# Mutating a minibinder against a Geobacteraceae Ig-like domain

The binder covered a patch of β-strands and adjoining loops on its target, a HYDIN/VesB/CFA65-like Ig-like domain-containing protein from Geobacteraceae. This surface mixed tyrosines and aliphatic side chains with polar and charged groups.

Target sequence: MKKLSLLTICLVLLFFTTAHTSSQLVVPESSFNFGTLVQGEKLHHTFSIKNNGDSPLSILRVVPSCGCTAANVSSPVIQPGKSGEIKIVFDSTNFTGKVTKNIAIETNDPKASTYTLSLNGTIIEEVQITPRQLNLGQIKAGNSTKSNVTLINRGNRPLKIISVKAQIPQITAEIKKQQLKSGESATIEITVTPKATDRILSGYLTITTDSPKKGEIVIPVYGSPTR

Starting binder, 89 residues: SLFKKQLNILEKYLEKILIILEGSEEEEAKKAAEKTNFILFQVKYSKNKASEFSKKEQKKAFRKLQKRLNSNQSYIQKQIKKVKKKKKF

Predicted complex (target, then binder):
């Protein structure tokens, strides 16, 4: 009889020692690849979070890695078995190339007191210019040599080419199309005429646009005058 | 100003290099001339913008030009020597 009572007490204690209540953070998508974003645009993305625990999950803080990113949580408390959202806005204005942006979330989950969400992708420039410099090679003094520069609006908004100016009088430039819809291109026709006395030719073009990041584009133009 | 004076000295130096190199049909001399032309462009642009630069910006711009010249200097000087040696014959 004493052995059965002791066994019954041990079984009851085993049931009580395994009972725990906790919150449990689950993040189905912790990293988002946004692909390609045009510089100056804002990326909008929503991360889903879940509470797979049996007590309330508190989102204590949401801390972006830089001021370029704003984050909002749908609710600071997520009930057991429920989901929440973390809405992200990333401003690409000051970035180019490949980027990674982190968002730290602080929770009451003892196994995930700090958890990191990330955005990654590539920021491209709104205005593409080709070529980035003009090397005309040997050019006969007194003759006109023609060449082209192509400007492409890679952005999602209209682009205005305000002016094209040459740094030296041996270079003249003409452009017919100054208003570019998204994806459109314009050709700048350049005429270079070395003076008879020129031993070198070295100058540049200045292209002025209404782009916030590409308001001024400067293209070297050079050649080797011959007689 | 000291900045414009430094740029004028550098511009004259680079123009002399170009005159030497542009007399050669050698492909390596053409590559050296291309490198020299890009630095000359940067000097001319910096001169045009000089009044818009602070003293701190002027120092930074000149150091950047010096770094670019220094990284190309041995190659450019090698091609100058080759062009001058060929003219002696």
């Amino acid at each position: 009889m004493k052995k059965l009572s002791l066994l019954t007490i041990c079984l009851v204690l085993l049931f009580f020692t395994t009972a725990h209540t906790s919150s449990q953070l689950v993040v189905p998508e912790s990293s988002f690849n946004f692909g390609t974003l045009v510089q100056g645009e804002k990326l909008h993305h929503t991360f889903s979070i879940k509470n797979n625990g049996d007590s309330p999950l508190s989102i204590l803080r949401v801390v972006p890695s830089c001021g370029c990113t704003a984050a909002n949580v749908s609710s600071p408390v997520i009930q057991p078995g429920k989901s929440g959202e973390i809405k992200i806005v990333f401003d690409s204005t000051n970035f180019t190339g490949k980027v990674t942006k982190n968002i730290a979330i602080e929770t009451n989950d003892p196994k995930a007191s700090t958890y990191t969400l990330s955005l990654n992708g590539t920021i491209i420039e709104e205005v593409q210019i080709t070529p980035r410099q003009l090397n005309l090679g040997q050019i006969k003094a007194g003759n006109s040599t023609k060449s082209n520069v192509t400007l492409i609006n890679r952005g999602n908004r209209p682009l205005k080419i305000i002016s094209v100016k040459a740094q030296i009088p041996q270079i003249t430039a003409e452009i017919k199309k100054q208003q570019l819809k998204s994806g459109e291109s314009a050709t700048i026709e350049i005429t270079v005429t070395p003076k008879a006395t020129d031993r070198i030719l070295s100058g540049y073009l200045t292209i002025t646009t209404d782009s916030p990041k590409k308001g001024e584009i400067v293209i070297p133009v050079y050649g080797s005058p011959t007689r | 100003s000291l900045f414009k004076k430094q740029l004028n000295i550098l511009e004259k130096y680079l123009e002399k290099i170009l005159i030497i190199l542009e007399g050669s049909e050698e492909e390596e001399a053409k590559k050296a001339a291309e490198k020299t032309n890009f630095i000359l462009f940067q000097v001319k642009y910096s001169k045009n913008k000089a009044s818009e630069f602070s003293k701190k910006e002027q120092k930074k711009a000149f150091r950047k030009l010096q770094k670019r010249l220094n990284s190309n200097q041995s190659y450019i000087q090698k091609q100058i020597k080759k062009v001058k040696k060929k003219k002696k014959f």

At the start, the binder's first helix lay against target R199, I200 and S224, while its second helix met target S202, Y204, E216, V218, P220 and Y222. All structures and binding effects here were computed rather than measured, so they may be mistaken.

## Variant 1

Changing N to F at position 37 made predicted binding stronger. The asparagine had rested against target Y222, and the phenylalanine kept that contact while also reaching S202. The larger nonpolar ring probably covered this part of the sheet better. The mutation entered the working design.

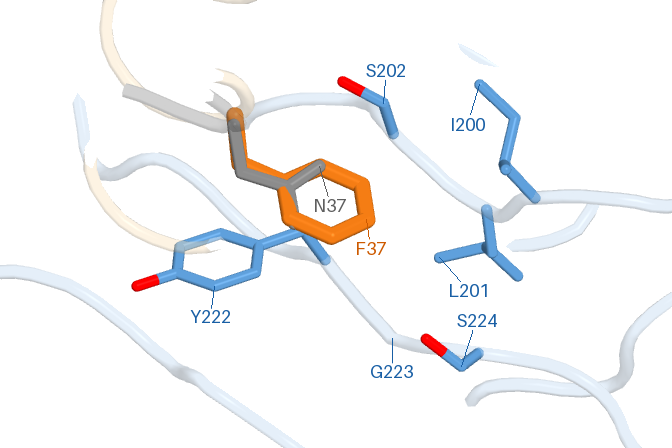
N to F at position 37, with the old side chain gray, the new one orange, and target residues including S202 and Y222 blue. Each close-up shows one of several predicted models, with close polar atoms joined by dashes; the description keeps to bonds found in a majority of the models.

## Variant 2

E to Q at position 15, L to Y at 18, F to L at 37 and K to F at 49 were together strongly disfavored by the calculation. Binder E15 and L18 had touched target I200, F37 had covered S202 and Y222, and K49 had formed a salt bridge with E216. The variant could not be placed reliably, and no single mutation could be blamed.

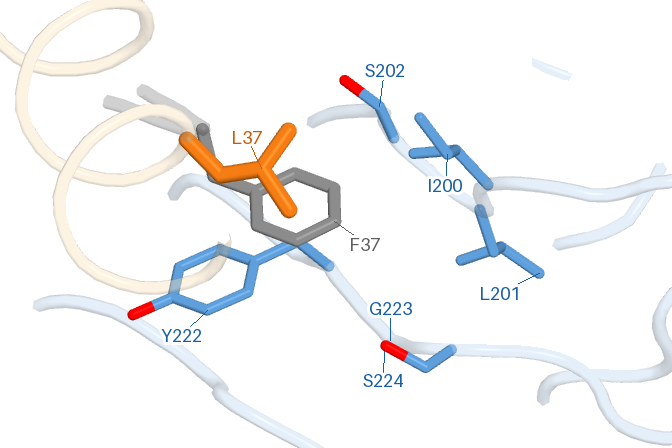
F to L at position 37, near target S202 and Y222.

## Variant 3

With L to Y at position 18, I to Y at 19, G to S at 23 and F to Y at 37, predicted binding was much weaker. The residues replaced by tyrosine had contacted target I200, R199, S202 and Y222, while the loop glycine only grazed Q138. Crowding was plausible, but there was no dependable bound structure to check.

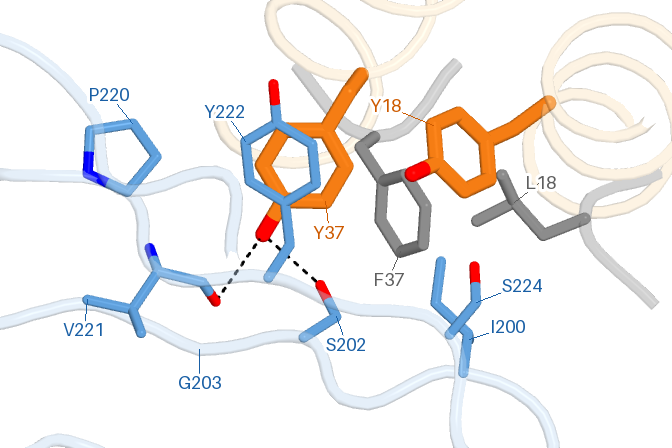
F to Y at position 37 and L to Y at 18, near target I200, S202 and Y222.

## Variant 4

The combination of L to F at position 18, G to A at 23, K to E at 44 and Y to F at 45 was predicted to be very harmful. Binder K44 had donated a hydrogen bond to the target S202 backbone, and Y45 had bonded to target E216. Neither replacement had the equivalent donor, but the binding geometry was uncertain and the other mutations may also have contributed.

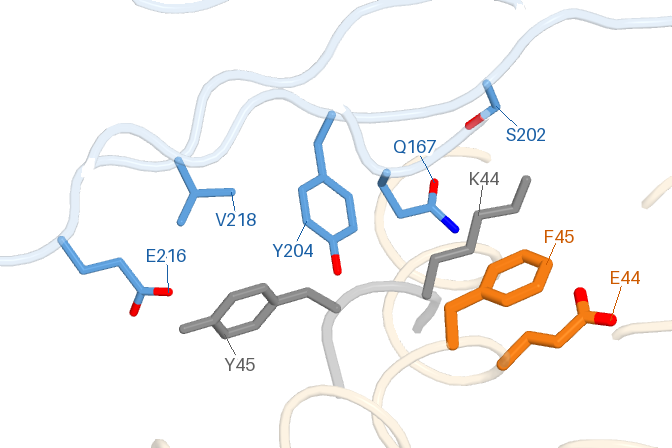
Y to F at position 45 and K to E at 44, overlaid on the earlier pose near target S202, Y204 and E216.

## Variant 5

Predicted binding was weaker with F to I at position 41. The ring had sat against target Y204, V218 and P220. Isoleucine kept Y204 and P220 but exchanged V218 for Y222. Nearby, binder E34 switched its hydrogen bond from target N135 to Y222, and F37 reached I200. These adjustments apparently did not make up for the missing ring.

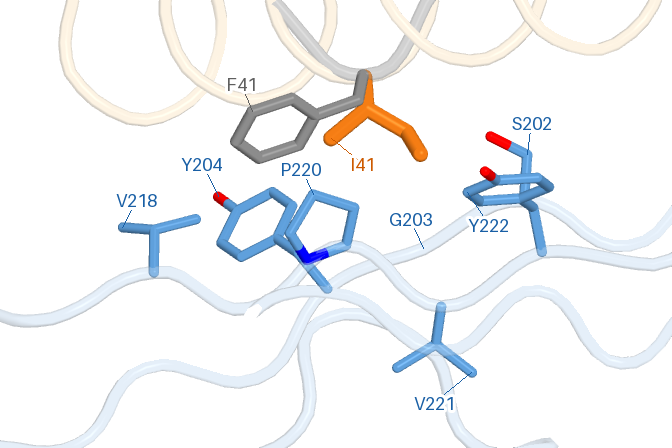
F to I at position 41, near target Y204, V218, P220 and Y222.

## Variant 6

E to N at position 34 was disfavored by the calculation. Both side chains hydrogen-bonded to target N135, although the bond from binder E25 to target Q138 disappeared. Asparagine is both shorter than glutamate and neutral, so this variant could not separate reach from charge.

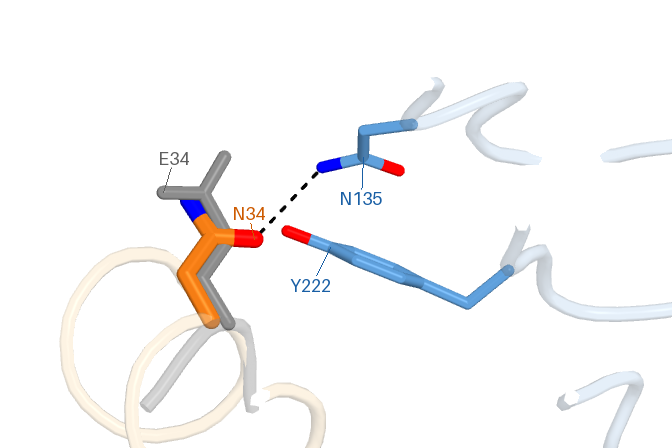
E to N at position 34, near target N135 and Y222.

## Variant 7

I to L at position 19 was predicted to be harmless, with no clear gain. Leucine kept the contact with target R199 and added I200. Binder E34 gained a hydrogen bond to target Y222, while E25 lost its bond to Q138. Either aliphatic shape seemed acceptable, and the working design kept I19.

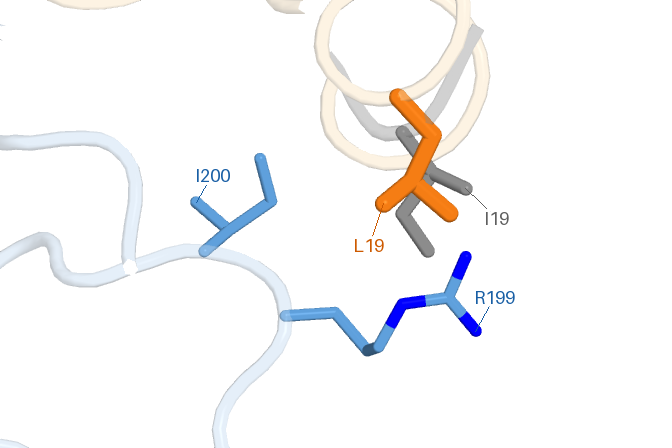
I to L at position 19, near target R199 and I200.

## Variant 8

The variant with F to L at position 41 was expected to be a much weaker binder. Leucine touched target Y204 and P220 but missed V218. Neighboring binder residues picked up contacts, while hydrogen bonds to target N135 and Q138 were lost. As with isoleucine, hydrophobicity alone seemed insufficient.

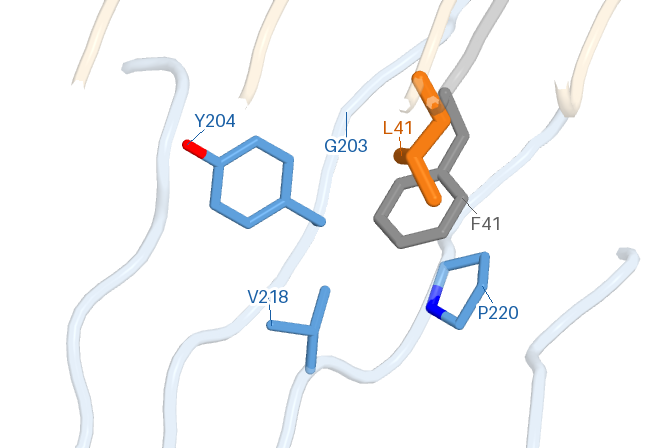
F to L at position 41, near target Y204, V218 and P220.

## Variant 9

The calculation strongly disfavored L to H at position 18. Leucine had made a nonpolar contact with target I200, whereas the histidine variant had no trustworthy placement. A polar, rigid ring was probably a poor partner for that aliphatic side chain.

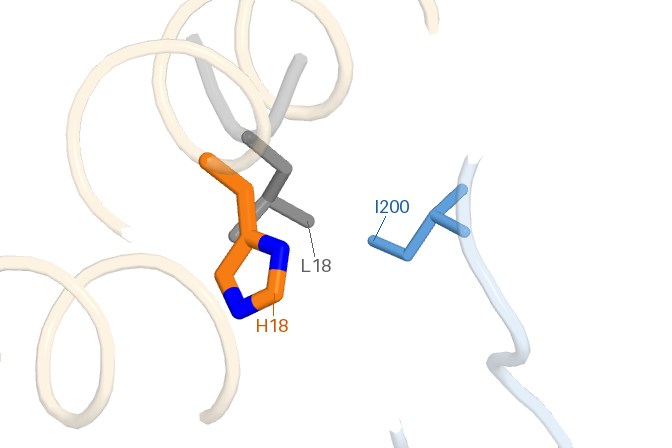
L to H at position 18, near target I200.

## Variant 10

L to F at position 18 made predicted binding much weaker. Phenylalanine still touched target I200 and also reached Y222, but binder E25 and E34 lost their hydrogen bonds to target Q138 and N135. Together with the histidine result, this suggested that leucine's size and shape mattered, and that an added contact need not mean a better fit.

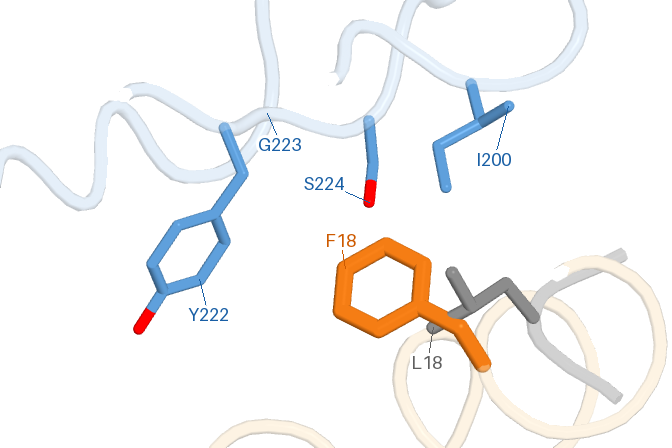
L to F at position 18, near target I200 and Y222.

## Variant 11

E to S at position 25 was predicted to be very harmful. This loop glutamate had hydrogen-bonded to target Q138, and with serine no reliable complex emerged. The contacts did not explain so large a penalty, since variant 7 had lost the same bond at no evident cost.

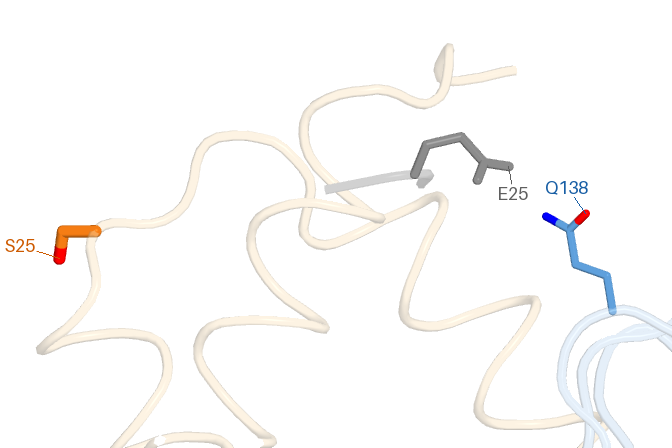
E to S at position 25, overlaid on the earlier pose near target Q138.

## Variant 12

With E to D at position 34, predicted binding was weaker. Aspartate preserved both the charge and the hydrogen bond to target N135, so the contacts offered no direct explanation. Because asparagine had also been disfavored, the shorter side chain was a likely common cause.

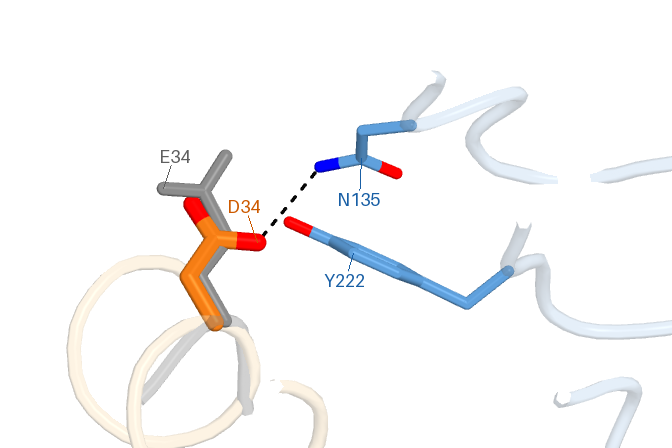
E to D at position 34, near target N135 and Y222.

## Variant 13

E to Q at position 34 left predicted binding about the same. Glutamine bonded to and lay against target Y222 instead of N135, and binder E25 lost its bond to Q138. Length therefore appeared to matter more than charge at position 34. The working design retained glutamate.

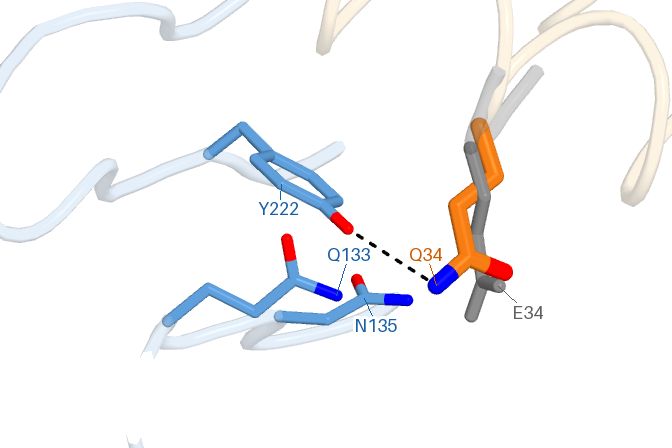
E to Q at position 34, near target Q133, N135 and Y222.

## Variant 14

F to M at position 41 was heavily disfavored by the calculation. Methionine kept target Y204 and P220 but lost V218, just as isoleucine and leucine had. A broad, flat ring seemed to span this patch in a way these nonaromatic side chains could not.

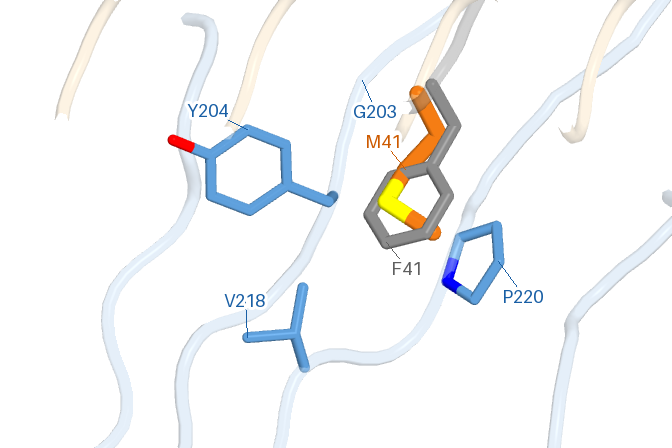
F to M at position 41, near target Y204, V218 and P220.

## Variant 15

Combining I to E at position 19, E to Q at 22, F to L at 38 and N to D at 48 made predicted binding stronger. Binder E19 took over the salt bridge to target R199 from position 22, where glutamine now hydrogen-bonded to the R199 backbone and to S224.

On the second helix, L38 kept the contact with target P220 and added Q133 and Y222, while D48 kept a hydrogen bond to Y204 and added Q167. Binder E34 also traded target N135 for Q133 and Y222. Better polar pairing may have helped, though no mutation was tested alone. All four entered the working design.

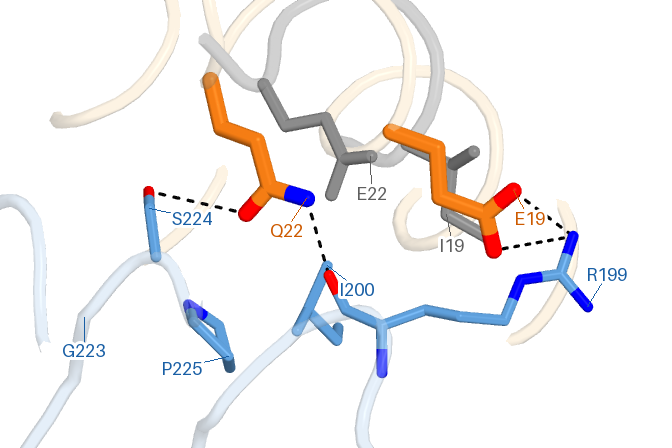
E to Q at position 22 and I to E at 19, near target R199 and S224.

## Variant 16

L to P at position 18, E to Q at 19, F to Y at 41 and K to E at 44 together gave much weaker predicted binding. The binder shifted, and these positions, formerly touching target I200, R199, the Y204 patch and S202, held no consistent contact. Proline may have disrupted the first helix, and the charge changes may have undone polar pairing, but their effects could not be separated.

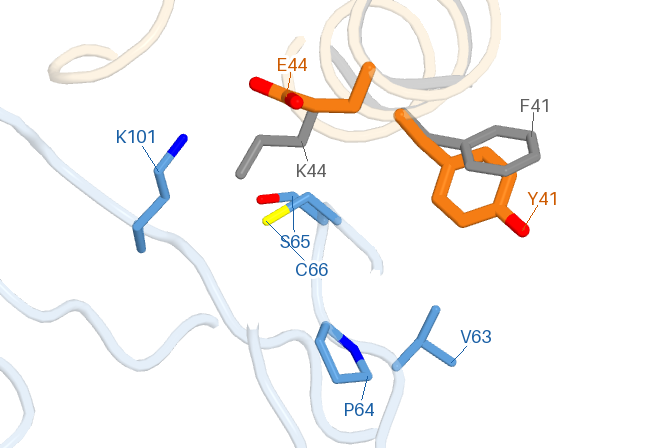
F to Y at position 41 and K to E at 44, with the old binder overlaid on the new pose near target V63, P64, S65, C66 and K101.

## What the target wants from a binder

The best design was variant 15, which also carried F37 from variant 1. It was expected to be a much stronger binder than the starting design, and its interface was modelled with confidence.

Final sequence: SLFKKQLNILEKYLEKILEILQGSEEEEAKKAAEKTFLILFQVKYSKDKASEFSKKEQKKAFRKLQKRLNSNQSYIQKQIKKVKKKKKF

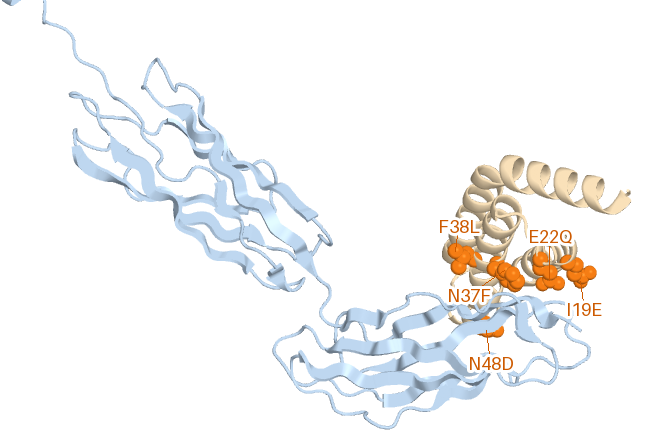
The final complex, with the target pale blue, the binder pale orange, and side chains that differ from the start as orange spheres.

The predictions favored a closely fitted nonpolar center: binder L18 against target I200, F37 over S202 and Y222, and F41 across Y204, V218 and P220. Around it, they favored a long polar side chain, E or Q, at binder position 34 and glutamate over serine at 25.

Binder E19, Q22, L38 and D48 were favored as a set, including an acid facing target R199. The best design also kept K44 bonded to the target S202 backbone, and Y45 and K49 paired with target E216, although none of these was varied alone.

The predictions argued against histidine or phenylalanine at binder position 18, nonaromatic replacements at 41 and shorter side chains at 34, even where such mutations preserved contacts or added new ones.